# Designing a minibinder against a Chromatiaceae sulfate transporter

The target is a sulfate transporter from Chromatiaceae, possibly a single domain of it.

Target sequence: MKARLIATGQRDARVEGPLDFDTVGPLLAAGEALLRRPGALRIDLGGVSAANSAGLALLLEWMDIARSRRITLSYLHLPESLRRIAAFSNLEALLPVEEVR

Starting binder sequence: MNEKEKRIAERKMELMLQFFEEQGLEEKFGLTEEAVEAVKEIFSAWAKGELTSSHILKLRRLMKNKKDKVKLVAALFDIMEKAYDIVEEEEQ

Structure prediction before any mutation:
Amino acid sequence: MKARLIATGQRDARVEGPLDFDTVGPLLAAGEALLRRPGALRIDLGGVSAANSAGLALLLEWMDIARSRRITLSYLHLPESLRRIAAFSNLEALLPVEEVR
Amino acid sequence: MNEKEKRIAERKMELMLQFFEEQGLEEKFGLTEEAVEAVKEIFSAWAKGELTSSHILKLRRLMKNKKDKVKLVAALFDIMEKAYDIVEEEEQ
């Protein structure tokens, strides 16, 4: 099952598909390429069909890349499965989740 | 921590170390002794409810390959989740 990171605007992108060990490698590279743009980037996770611990690891790595490049990164529509994993890992407060429509 | 919390934390640590060894993660990722200690610190902190981003960052700084960083951290989270689920069943 493949996943995609799709640019949906100048400062917006969307993830579609599953976040697991098979998909996070290509997604890491795709996000790193987008994190070279000036300004902020908002990544909509509403299209994520399934996610596990690999998904949380990916989100943390994208945050680390953004921080090192001084890019403001935020996530929209965090899947409940990732919210659960972040909560039991005591890392939920670290995810830059934005409440927008 | 009270006695029940200590027992639960010890059980979680036992399971996570077992899974870490069983999956051969030290060999798979070529971890140095320092990196293995950082993994154990992550497991210990999590079992005690004390895990922070600095624990994860410390491990990441000991890894050279970007792809290995994500995959190792994912495997550790998977191990923590498995340990959590088992202990939840045991404590019913």

All structures and effects on binding described here come from a structure prediction model, not from laboratory measurement.

## Helix 5, helix 4 and the loop before them

Step 1 makes L51M and F77M in the binder, and the result scores level with the start, which remains the best design so far. In the loop, M51 gains target L91 but drops a backbone hydrogen bond to N90. On helix 5, F77 covers target S53, L56, A57, L60 and L91, whereas methionine keeps only L56. The aromatic ring therefore seems dispensable.

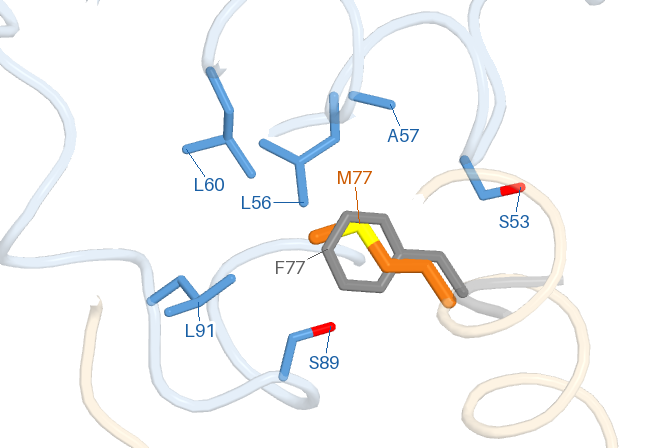
F77M near target S53, L56 and L60, with the old side chain gray, the new one orange and target residues blue. In every panel, a dashed line is a polar contact in that particular model; only those that persist from model to model count as bonds in the text.

Step 2, R60A with K66G, leaves the prediction essentially unchanged and is not kept. The salt bridges from these positions to target E61 and E32 disappear, but binder K69 now pairs with E61, which may compensate.

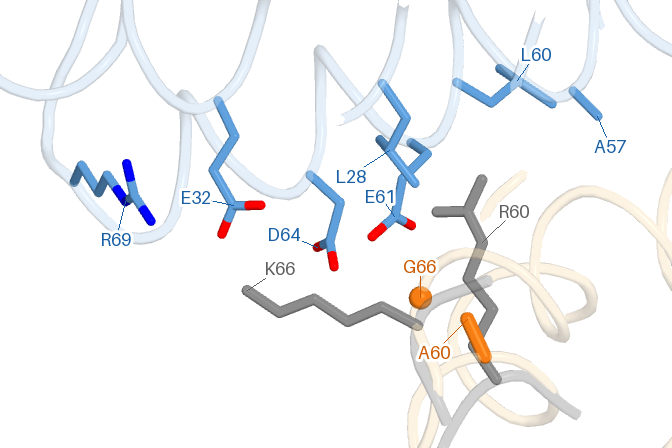
R60A and K66G with target L28, E32 and E61.

In step 3, L51S and E81Y make no appreciable difference and are set aside. Serine gives up packing against target S89, while tyrosine trades a salt bridge to target R84 for contact with I85. New hydrogen bonds from binder E50 and T52 may help hold the loop in place.

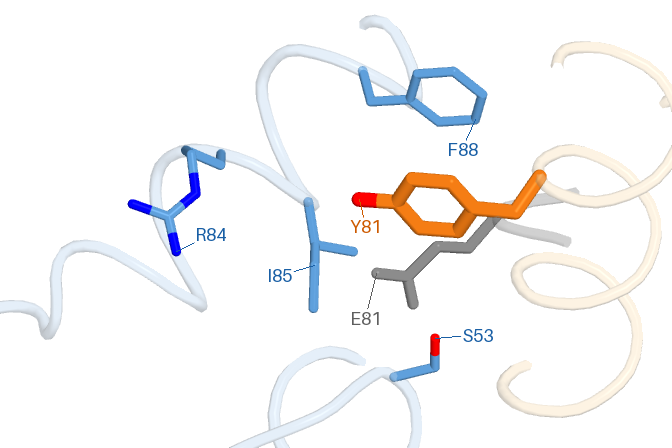
E81Y beside target R84, I85 and F88.

Step 4 combines A74Q and F77T and comes out far behind in the prediction. Binder A74 sits against target F21 and A54, with its backbone hydrogen-bonded to S53. The variant cannot be placed reliably, so explanations are tentative: glutamine may crowd this close approach, and threonine may be too short and polar for the patch around target L56.

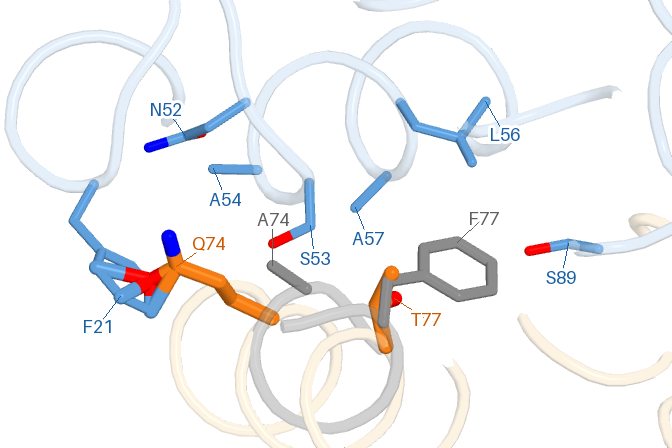
A74Q and F77T with target F21, S53, A54 and L56.

With I56V and K69R, step 5 scores about the same, so the start is retained. Binder position 56 has no stable target contact with either side chain. R69 adds a salt bridge to target E61 while binder D85 loses one to R84, possibly an even trade.

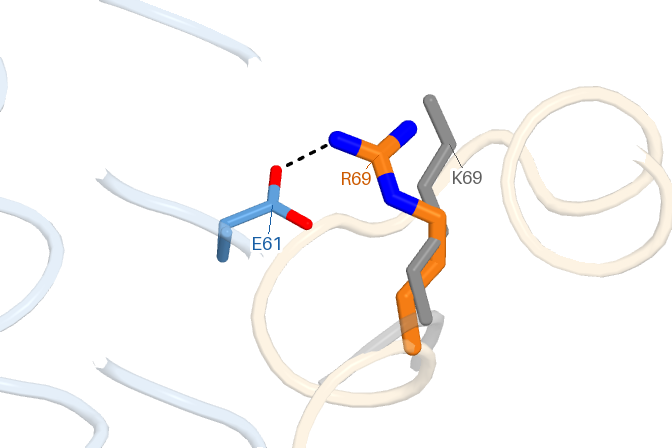
K69R opposite target E61.

Step 6, T52V with A74Y, is expected to hurt and is dropped. Binder T52 only grazes target L91, whereas A74 lies close against F21 and A54. No dependable complex emerges, but a bulky ring in alanine's place is a plausible cause.

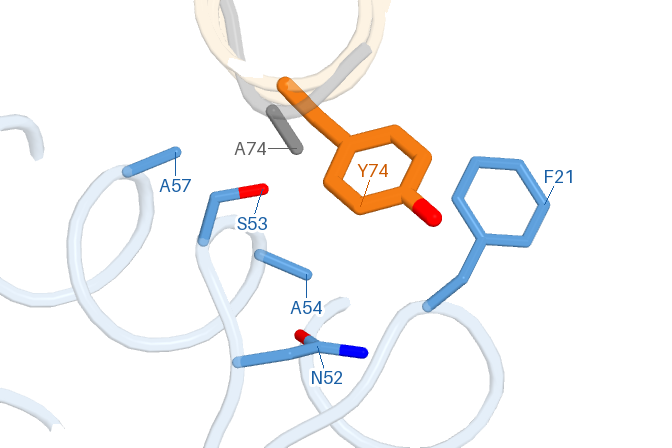
A74Y beside target F21, S53 and A54.

Step 7 introduces F77L and E81K, and the modelled interface improves, making this the best design so far. Leucine keeps contact with target S53 and L56. Lysine still lies against F88, although the salt bridge to target R84 is gone. Elsewhere, binder K69 pairs with E61 and binder D78 gains a hydrogen bond to S53. A compact, helix-friendly leucine may let helix 5 settle better, but neither substitution can be credited alone.

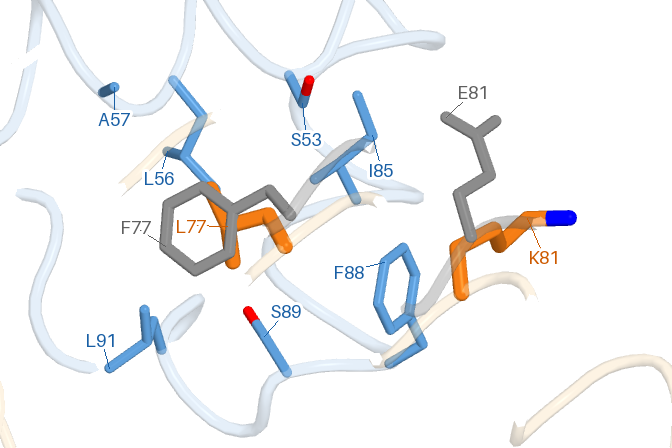
F77L and E81K with target S53, L56 and F88.

Step 8 adds A74L and L77V and scores far below the step 7 design. The contacts around target F21, S53 and L56 give way to an uncertain placement. Leucine may overfill position 74, while β-branched valine has less reach and suits a helix less well.

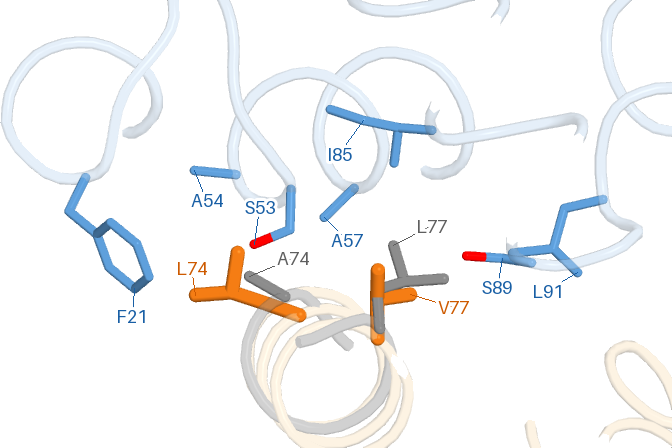
A74L and L77V near target F21, S53 and A54.

Under A74W and L77D in step 9, the modelled interface deteriorates sharply, and the step 7 design stays. Again there is no trustworthy arrangement to inspect. Tryptophan probably lacks room beside target F21, and burying aspartate near L56 would strip water from a charged group.

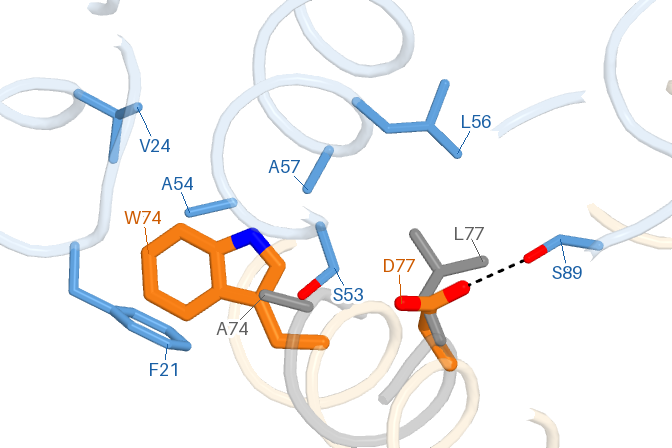
A74W and L77D with target F21, A54 and L56.

## Helix 4 and the target surface around M63

Step 10 makes S53L and L57F and comes out far ahead in the prediction, so both are carried forward. Binder S53 touches only target L94, but leucine reaches M63 too. Binder L57 merely brushes target D64 and R67, whereas phenylalanine rests against both and against M63. Together they appear to bury the nonpolar methionine side chain, though their separate shares are unknown. Binder K66 also gains packing against target E61 and I65.

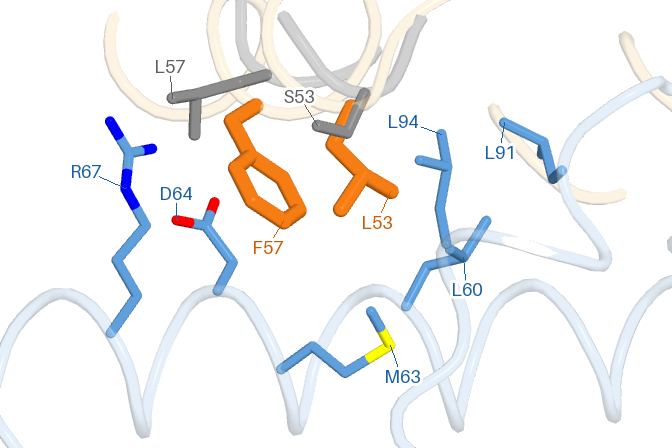
Binder S53L and L57F with target M63, D64, R67 and L94.

The step 11 variant, L51R with R60A, is predicted to bind worse than the best design so far. Position 51 shifts from target L91 to L94, bringing a charge to a nonpolar surface, and alanine removes a salt bridge to target D64. R60A is tolerated in step 2, but the arginine has a different partner there, so either substitution could be responsible.

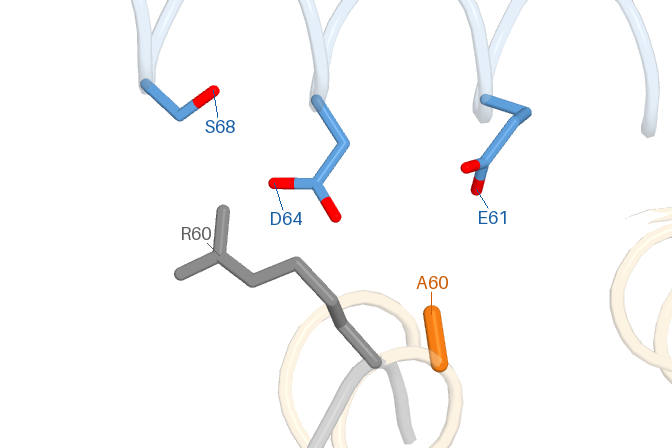
R60A near target E61, D64 and S68.

Step 12 pairs F57N with K67I and falls far behind in the prediction. Asparagine loses target M63 and only skims D64 and R67, while isoleucine firms up a faint contact with target G25. Losing the broad ring is the likelier cause, and the salt bridge from binder R60 to D64 goes as well.

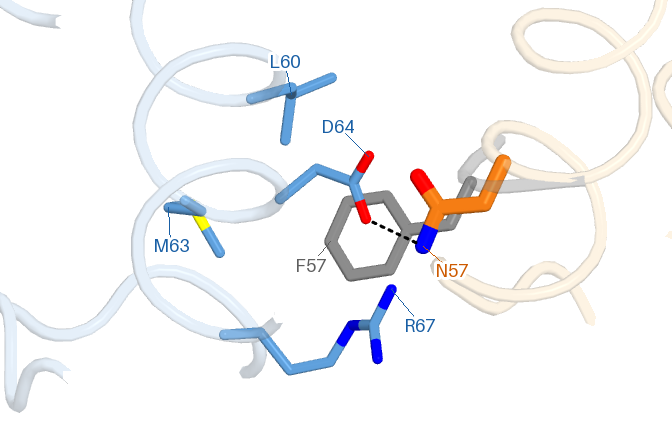
F57N facing target M63, D64 and R67.

In step 13, L53F and F57W score far below the best design so far. F53 retains target M63 and L94. Tryptophan gains a hydrogen bond to D64 but leaves M63, and binder K66 loses its packing. The larger rings may disturb the fit more than a hydrogen bond can repay.

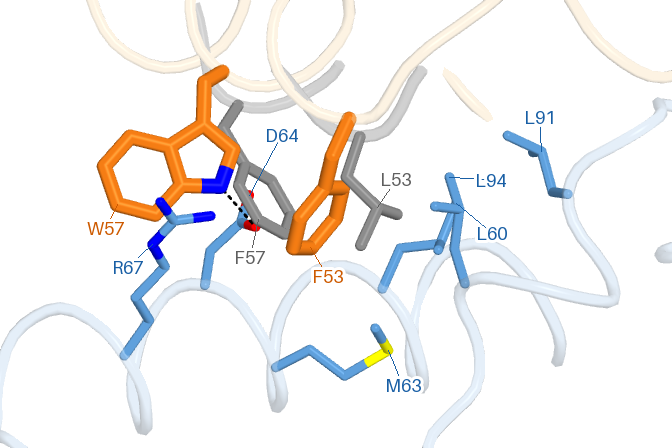
L53F and F57W with target M63, D64, R67 and L94.

Step 14 takes L53F with K66L and is expected to hurt. Phenylalanine now adds target L60, L91 and L95 to its contacts, while L66 keeps E61 and I65 but cannot form the salt bridge to E32. That bridge is lost harmlessly in step 2, so crowding at binder position 53 is a reasonable suspicion, despite the wider contact.

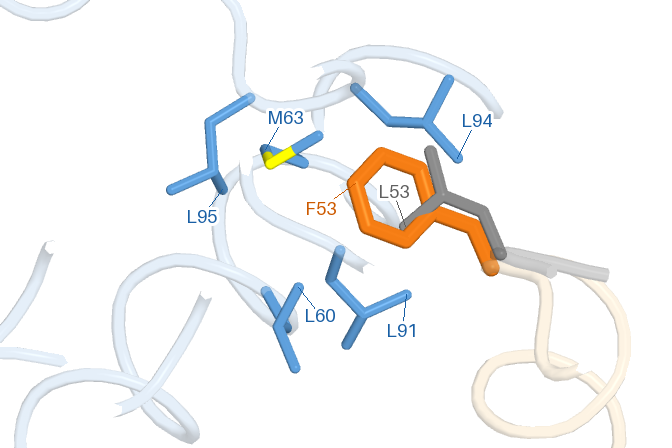
L53F among target L60, M63, L91, L94 and L95.

## Both helices and the edges of the interface

With F57W and L77E in step 15, the modelled interface deteriorates greatly, leaving the step 10 design in place. Tryptophan again misses target M63. Glutamate exchanges packing against target S53 and L56 for a hydrogen bond to S89. Both substitutions sacrifice nonpolar contact, and both may contribute.

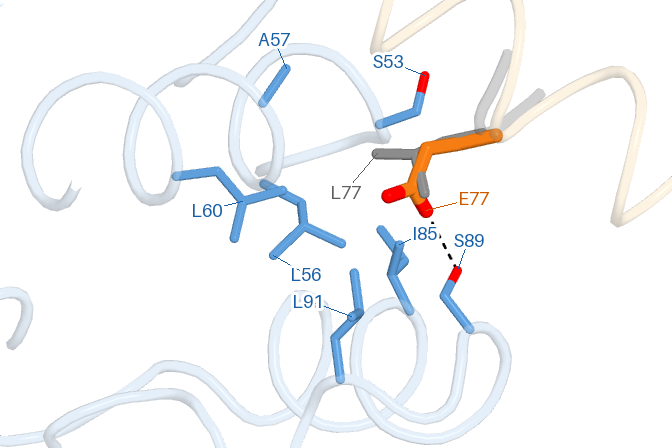
L77E near target S53, L56 and S89.

Step 16, K71F with Y84L, is predicted to bind better and becomes the best design so far. Binder K71 already touches target F21, but phenylalanine extends to V24 and offers these nonpolar residues an uncharged partner. L84 just grazes target F88, where tyrosine has no lasting contact. The contacts point toward F71, although no variant separates the pair.

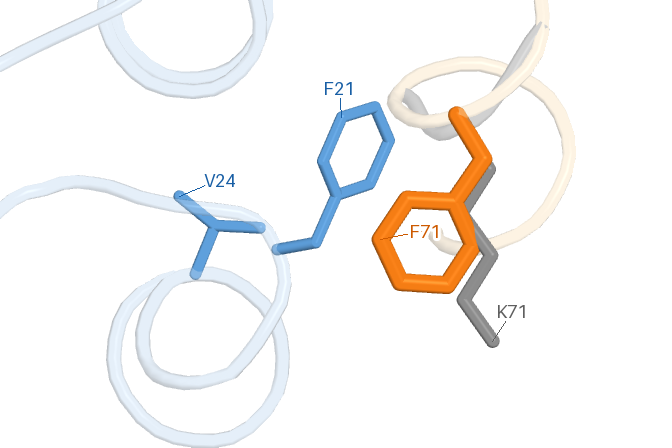
K71F beside target F21 and V24.

Step 17 tries L51I and F57Y, which tie with the best design so far and are not adopted. Isoleucine keeps target L91 and adds N90. Tyrosine preserves the contacts with target M63, D64 and R67, suggesting that a ring of this size matters more than whether it carries a hydroxyl.

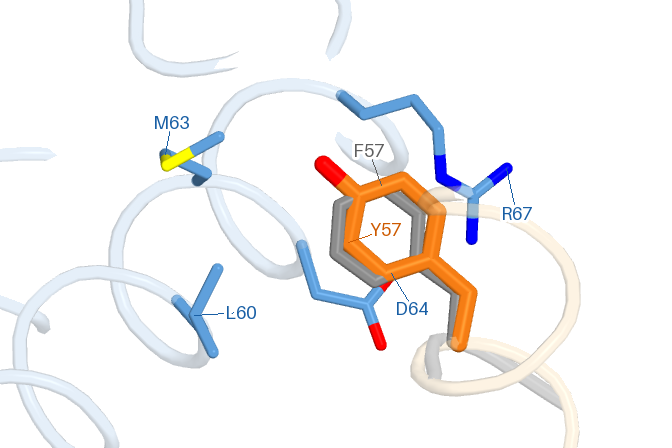
F57Y with target M63, D64 and R67.

In step 18, W46S and L53A come out far behind in the prediction. On helix 3, binder W46 hydrogen-bonds to the backbone of target F88 and lies against S89, and serine does neither. Alanine keeps target L94 but falls short of M63. Either loss could explain the drop.

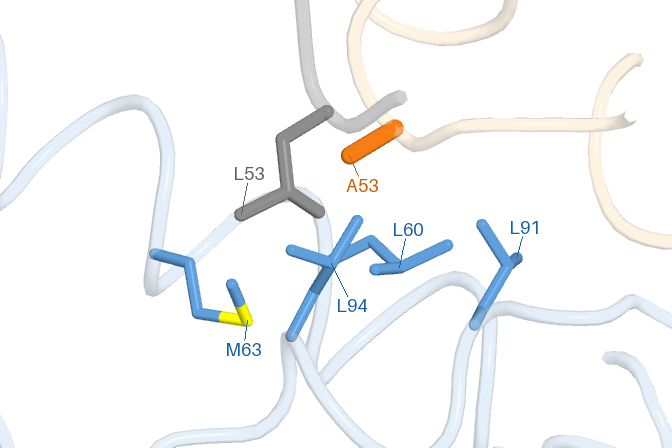
L53A near target M63 and L94.

Step 19 makes K66N and V70M, with no real change in the prediction, so neither is kept. Asparagine retains target E61 but loses I65 and the salt bridge to E32. Methionine adds target V24 and L28 to valine's contacts with A57, L58 and E61. Gain and loss may cancel, or both positions may be tolerant.

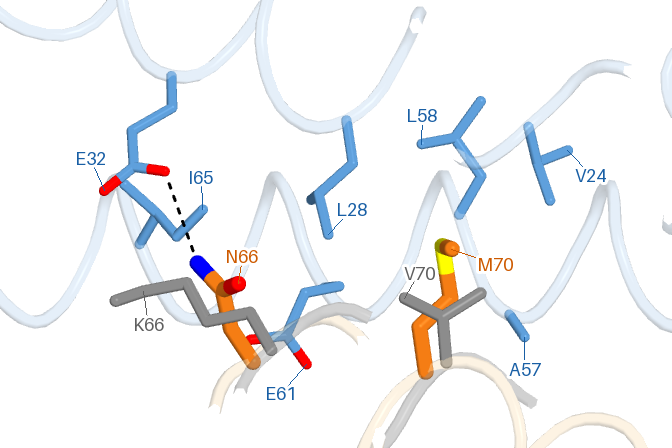
K66N and V70M with target V24, L28, E32 and E61.

## The whole interface

The best design overall comes from step 16 and scores far above the start. It carries S53L, L57F, K71F, F77L, E81K and Y84L.

Final sequence: MNEKEKRIAERKMELMLQFFEEQGLEEKFGLTEEAVEAVKEIFSAWAKGELTLSHIFKLRRLMKNKKDKVFLVAALLDIMKKALDIVEEEEQ

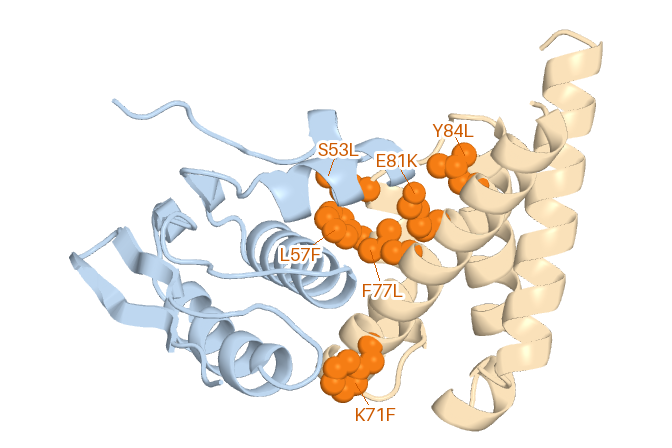
The final complex, with the target pale blue, the binder pale orange and side chains that differ from the start as orange spheres.

The predictions favor nonpolar side chains of well-matched size, although paired substitutions make each positional preference an inference. On binder helix 4, they favor leucine at 53 and phenylalanine or tyrosine at 57, together covering target M63. Variants with alanine or phenylalanine at 53, or asparagine or tryptophan at 57, fall behind.

On helix 5, they favor phenylalanine at 71 against target F21 and V24, a small alanine at 74, and leucine at 77 against target L56, accompanied by lysine at 81. Every variant that enlarges 74 scores lower, as does every one with a β-branched or acidic residue at 77, so these are best avoided.

The favored design also keeps hydrogen bonds from binder W46 to the backbone of target F88 and from binder D78 to target S53. Its salt bridges, from R60, K66 and K69 to the target's acidic E32, E61 and D64, appear more exchangeable than the close fit around target M63 and F21.